# Mutating a minibinder against a trafficking protein particle complex subunit

The surface covered by the binder is a mostly helical patch, with a strand and loop alongside, on a subunit of the eukaryotic trafficking protein particle complex. The binder is a helical miniprotein of 74 residues.

Target sequence: MPINAYFVIVAKDCPIYELEISTSKRTDQSQLKQFVLHASLDVVEELQWTTNNLYLKSIDKFNEFNIYGFVTAGNVRFLLLFENDKKNDDTIKNFFSDVFELYIKIQMNPFYELYSPITSQDFDNRVKQLANKYIT

Starting binder: SPRRPALDLLREVEDGLRRGVPPDEIARRAADYFRHENRDRRLARDMKNFLRAAYRAAGSPEGLAAVERHFARV

The target's helical stretch runs from L32 to D42 and mixes hydrophobic and polar side chains, while its D60 to N63 lie on the strand and loop. Nothing was measured in the laboratory: all structures and effects on binding were computed. Each candidate was built on the running best and compared with it. The starting binder had no reliably predicted placement on the target.

## Candidate 1: L10K + R42E

I'd call L10K + R42E a loser for predicted binding. It put a charge in place of leucine on the binder's first helix and reversed a charge on the third. Neither version docked convincingly, so no contacts could explain the loss.

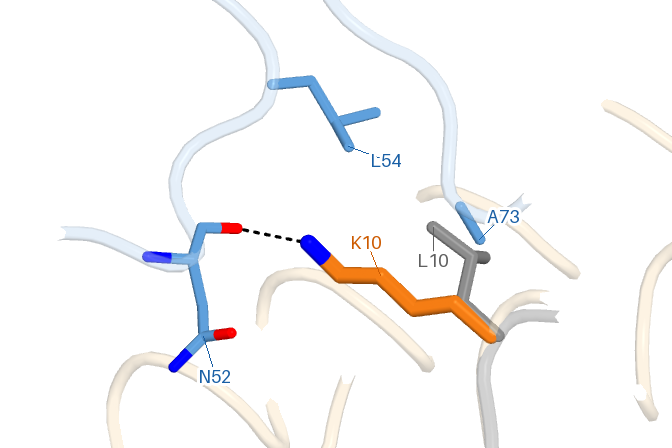
L10K near target N52, L54 and A73, with the old binder laid onto the new pose; old side chains are gray, new ones orange and target residues blue. Here and below, any dashes link polar atoms that lie close in one sampled model; only those that persist from model to model count as bonds in the text.

## Candidate 2: L10Q + F34K + R45K

With L10Q + F34K + R45K, the model gave looser binding. Two hydrophobic residues, on the first and second helices, became polar, while the third-helix swap kept its charge. Losing hydrophobic surface may have hurt, but the placement remained uncertain.

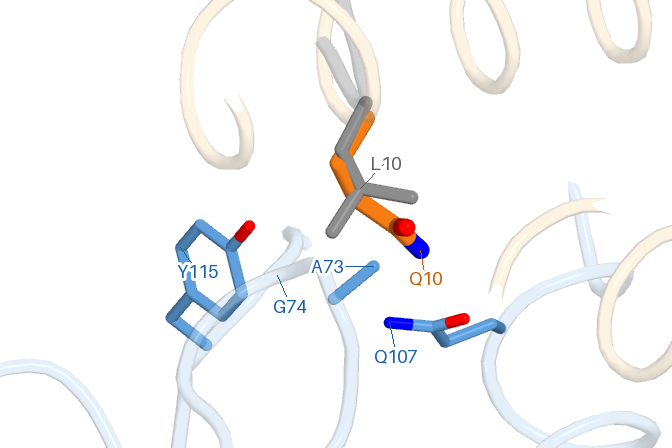
L10Q near target A73, G74, Q107 and Y115, with the old binder laid onto the new pose.

## Candidate 3: E14R + F50K

Predicted binding under E14R + F50K was impaired. The first helix traded an acid for a base, and the third traded an aromatic ring for lysine. There was again no dependable interface to interpret.

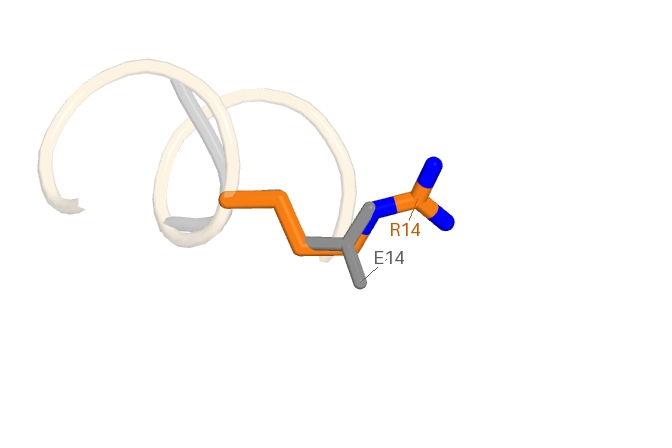
E14R, with the old binder laid onto the new pose and no target residue close enough to draw.

## Candidate 4: A6Q + L43E

I'd count A6Q + L43E as a loss for modelled binding. Nonpolar residues on the first and third helices became polar, and the binder still found no clear position. The starting design remained the running best.

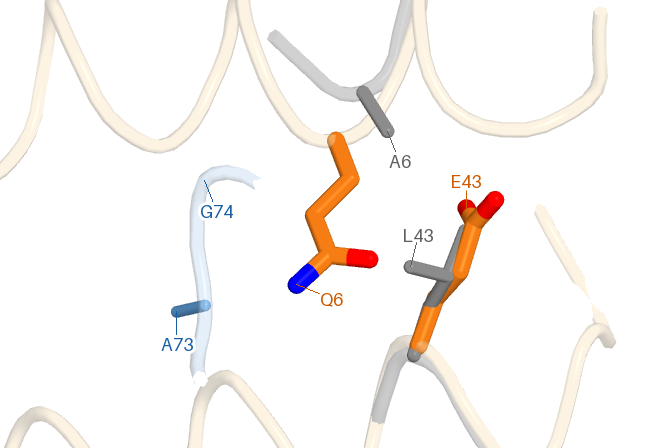
L43E and A6Q near target A73 and G74, with the old binder laid onto the new pose.

## Candidate 5: E14Q + F34I

Introducing E14Q + F34I tightened predicted binding, and this became the running best. A credible interface now appeared. Binder Q14 lay against target F62 and hydrogen-bonded to target N63, while binder I34 made no consistent contact with the target.

A neutral amide can both donate and accept hydrogen bonds, and it may sit more comfortably than an acid beside an aromatic ring. F34I could also have helped through the binder's fold, so neither mutation could claim the gain alone.

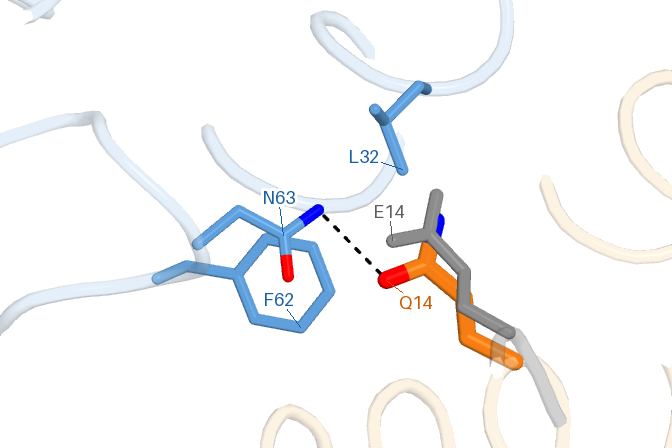
E14Q with target L32, F62 and N63.

## Candidate 6: A6D + R42A

Computed binding under A6D + R42A was impaired, and the docking became uncertain. Binder A6 had rested on target F35 and A39, a nonpolar spot probably ill suited to aspartate. Binder R42 had touched target H38 and held target D13 through a salt bridge and a hydrogen bond to its backbone. Alanine could provide neither bond, so either mutation might have been responsible.

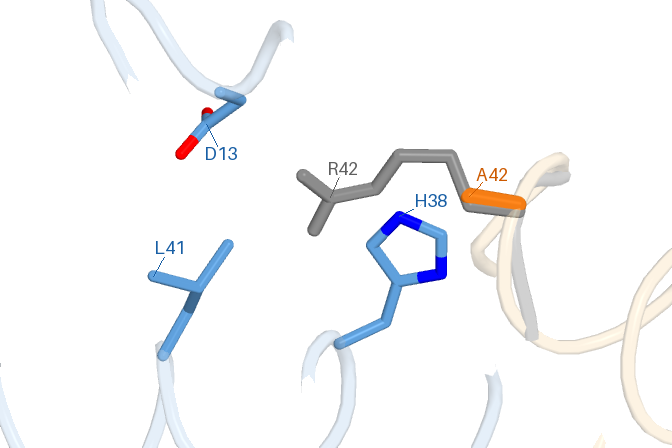
R42A with target D13, H38 and L41, the variant laid onto the earlier design's pose.

## Candidate 7: Q14E + R42L

I'd call Q14E + R42L a heavy loser for predicted binding. It returned an acid to the site beside target F62 and N63 and removed the arginine that paired with target D13. No trustworthy pose remained. This fitted a preference for glutamine at binder position 14, although the two effects could not be separated.

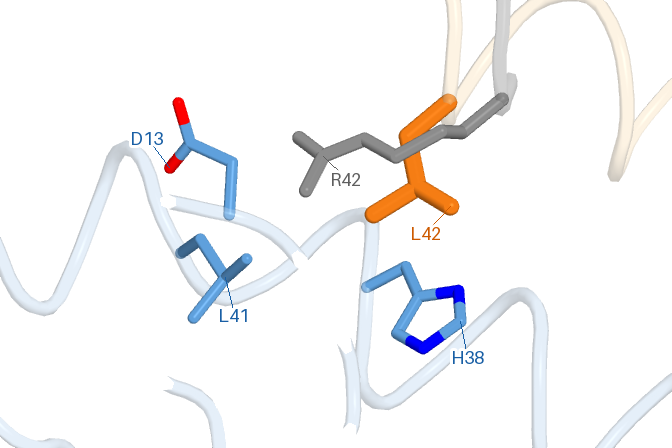
R42L with target D13, H38 and L41.

## Candidate 8: F50L

With F50L alone, the model gave much looser binding. Binder F50 had packed against target L32, and with leucine there the binder lost its defined placement. Since leucine is also hydrophobic, the position seemed to need the reach or flat face of a ring.

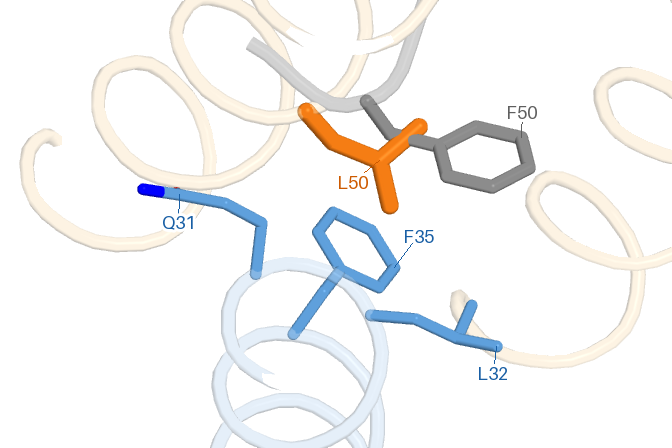
F50L with target Q31, L32 and F35.

## Candidate 9: R42Y + M47F

Predicted binding under R42Y + M47F was improved, making a new running best. Binder Y42 only grazed target H38 and gave up arginine's bonds to target D13, so that salt bridge was dispensable here. Binder F47 met target F35, as methionine had, perhaps with a firmer ring-to-ring fit.

Other contacts shifted too. Target D42 gained a hydrogen bond from the backbone of binder A6 and a salt bridge with binder R39, and binder L7 reached target S40. Binder A6, L10 and D46 lost contact with target F35, L32 and Q34, respectively.

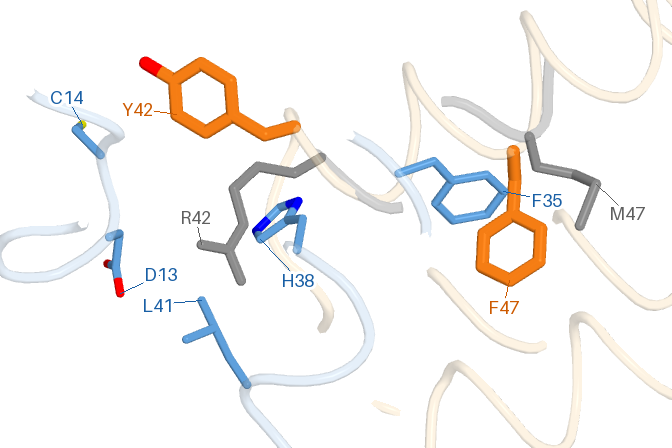
R42Y and M47F with target D13, C14, F35, H38 and L41.

## Candidate 10: L10M + D40Y + F47Y

I'd rate L10M + D40Y + F47Y a loser for modelled binding. Binder M10 kept leucine's contacts with target F35 and F62 and added V36, while binder Y47 stayed on target F35. In the binder's loop, D40 had only brushed target H38, whereas Y40 packed against and hydrogen-bonded to target D42.

Binder L7 and Y42 also gained contacts, but the salt bridge from binder R39 disappeared. That loss or a poorly accommodated hydroxyl on Y47 may have mattered, though the contacts gave no clear answer.

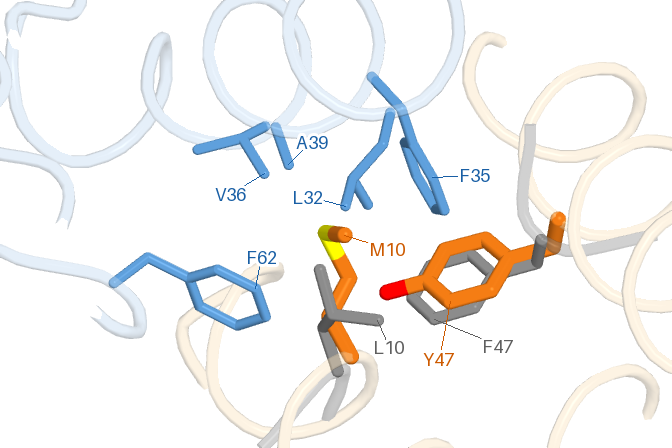
L10M and F47Y with target L32, F35, V36, A39 and F62.

## Candidate 11: R18Q + F47R

Introducing R18Q + F47R loosened predicted binding sharply and left the pose unresolved. Binder R18 had been at the fringe, hardly reaching target N63, whereas binder F47 had sat on target F35. Replacing that hydrophobic contact with a charged side chain was the likelier cause.

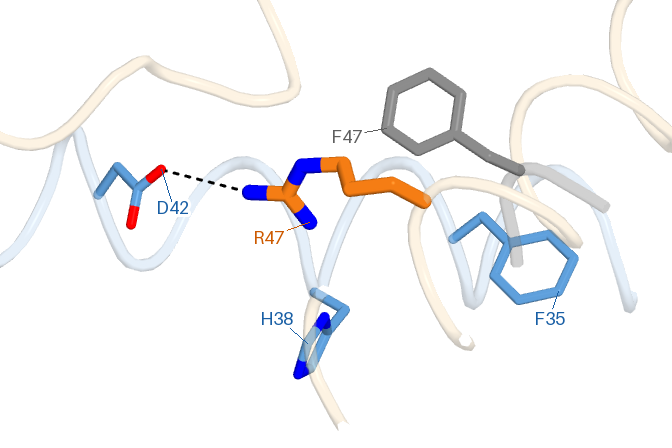
F47R with target F35, H38 and D42.

## Candidate 12: Y42L + D46Q + A57R

Computed binding under Y42L + D46Q + A57R was greatly improved, and all three were carried forward. Binder L42 settled against target H38, which tyrosine had only skimmed. Binder D46 had touched target F35 and hydrogen-bonded to H38, while Q46 packed against both without that bond. Binder position 57 had no lasting target contact before or after.

Binder D40 now packed on and hydrogen-bonded to target H38, and binder R3 replaced R39 as the salt-bridge partner of target D42. A closer fit around the histidine and one less charge beside target F35 could explain the gain. Leucine's success here also pointed suspicion toward Q14E in candidate 7, although the backgrounds differed.

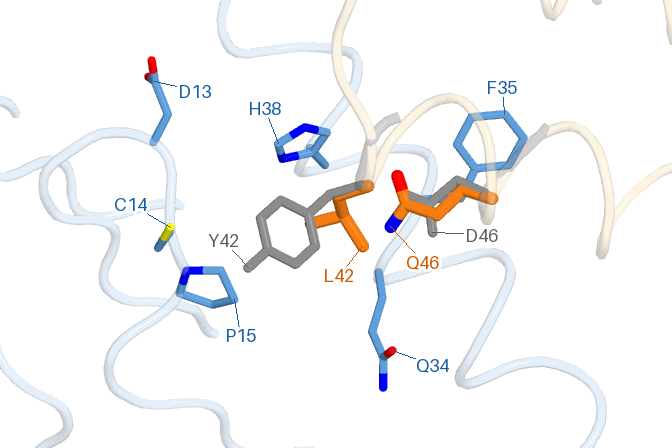
D46Q and Y42L with target D13, C14, P15, Q34, F35 and H38.

## Candidate 13: L10F + D40W

I'd call L10F + D40W a severe loss for predicted binding. Binder L10 had fitted against target F35 and F62, and binder D40 had bonded to target H38. Both replacements were bulkier, and the binder no longer docked reliably, possibly through crowding or loss of the aspartate's hydrogen bond.

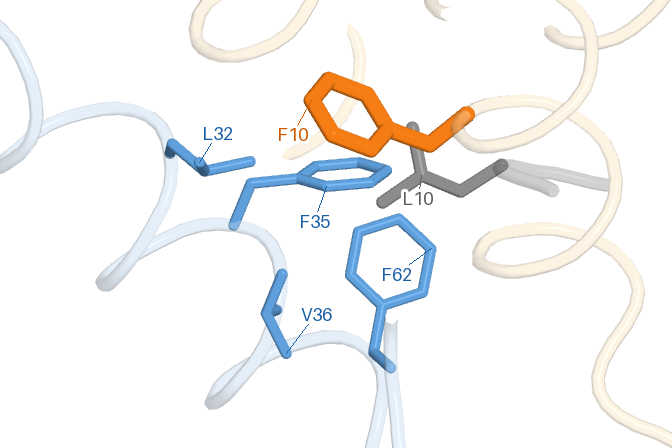
L10F with target L32, F35, V36 and F62.

## Candidate 14: F50Y

With F50Y, the model gave tighter binding and a new running best. Binder Y50 packed on target L32 and F35 just as phenylalanine had, preserving the ring that F50L had removed. No new hydrogen bond to the target appeared. Binder R3 lost its salt bridge and Q46 its contact with target H38, so the contacts did not explain the gain.

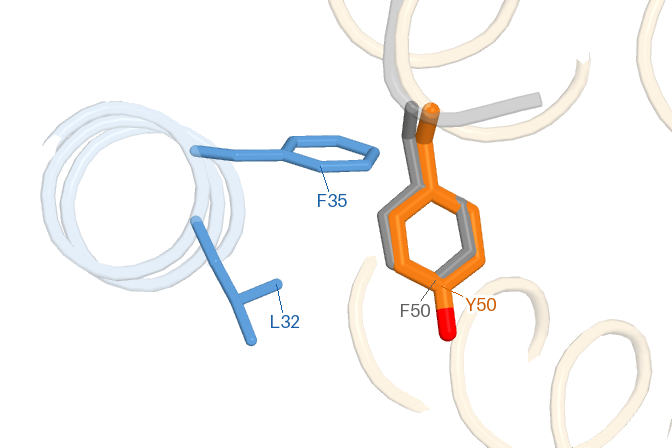
F50Y with target L32 and F35.

## Candidate 15: Q46F + N49D

Predicted binding under Q46F + N49D was badly impaired, with no convincing placement left. Binder Q46 had lain against target F35, while its third-helix neighbour N49 had no regular target contact. A rigid ring may have crowded the interface, but the added charge could also have contributed.

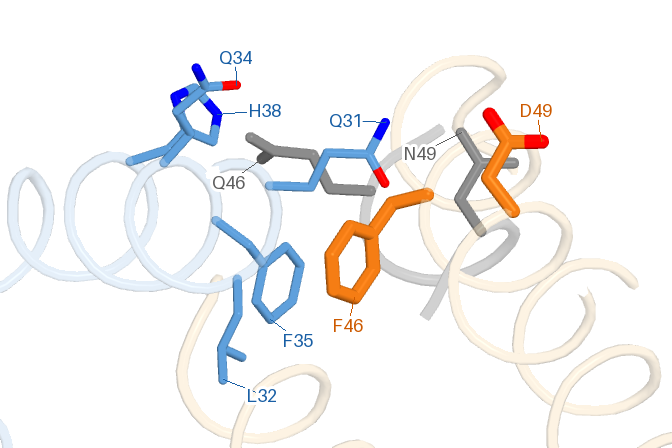
Q46F and N49D with target Q31, L32, Q34, F35 and H38.

## Candidate 16: R39P + Q46L

I'd judge R39P + Q46L a large loss for modelled binding, and the pose again became doubtful. Binder R39 no longer held the target, but proline may have distorted its loop. Leucine replaced the slender, polar-tipped Q46 beside target F35, making this a second hydrophobic replacement there to fare poorly, each with an accompanying mutation.

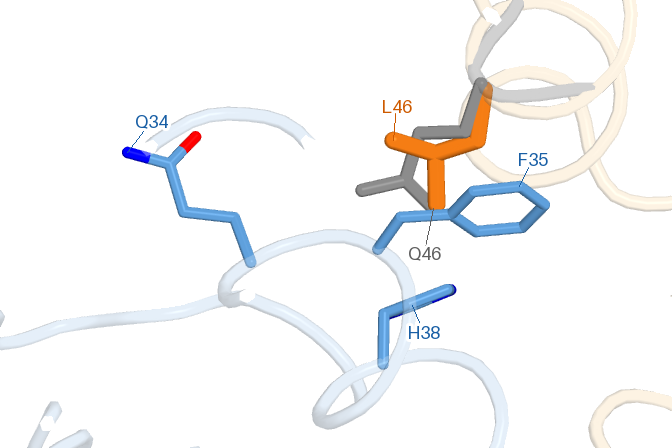
Q46L with target Q34, F35 and H38, the variant laid onto the earlier design's pose.

## Candidate 17: L10Y

Introducing L10Y made predicted binding far looser. Leucine had nestled against target F35 and F62, whereas tyrosine left no dependable pose. Together with the candidate carrying L10F, this single change suggested that the site had too little room for a ring.

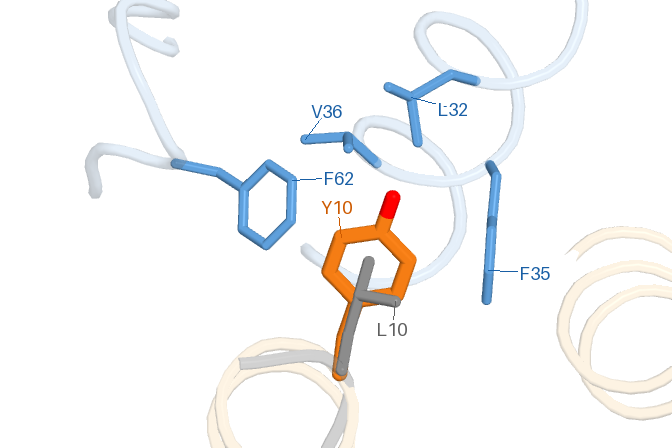
L10Y with target L32, F35, V36 and F62, the variant laid onto the earlier design's pose.

## What this target wants from a binder

The best design overall was candidate 14, with a confidently modelled interface and far better predicted binding than the start. It carried E14Q, F34I, R42L (by way of tyrosine), D46Q, M47F, F50Y and A57R.

Final binder: SPRRPALDLLREVQDGLRRGVPPDEIARRAADYIRHENRDRLLARQFKNYLRAAYRRAGSPEGLAAVERHFARV

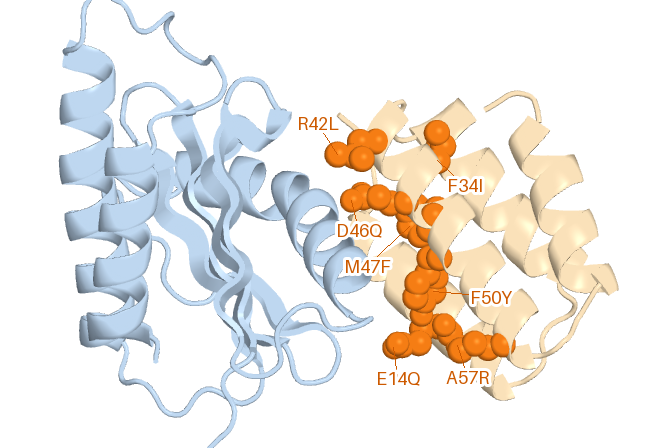
The final complex, with the target pale blue, the binder pale orange and side chains that differ from the start as orange spheres.

The predictions favored surrounding target F35 with binder L10, L43, Q46, F47 and Y50. Position 10 did best with leucine, which also reached target F62, and position 47 with phenylalanine. Position 50, which also covered target L32, preferred a ring, with tyrosine ahead of phenylalanine. Around target H38, the favored arrangement was leucines at binder positions 42 and 43 and a hydrogen-bonding aspartate at 40.

Along the binder's first helix, small A6 rested on target A39 and bonded through its backbone to target D42, while L7 covered target V36, A39, S40 and D60. Binder R11 paired with target D60 and bonded to the backbone of K61, and neutral Q14 met target F62 and N63. L7 and R11 were never varied, so their importance rested on modelled contacts alone.

The clearest predicted changes to avoid were tyrosine at binder position 10 and leucine at 50, each tested singly. Combined mutations argued more tentatively against charges at 6, 10, 14, 43, 47 and 50, large rings at 40, and hydrophobic replacements for Q46.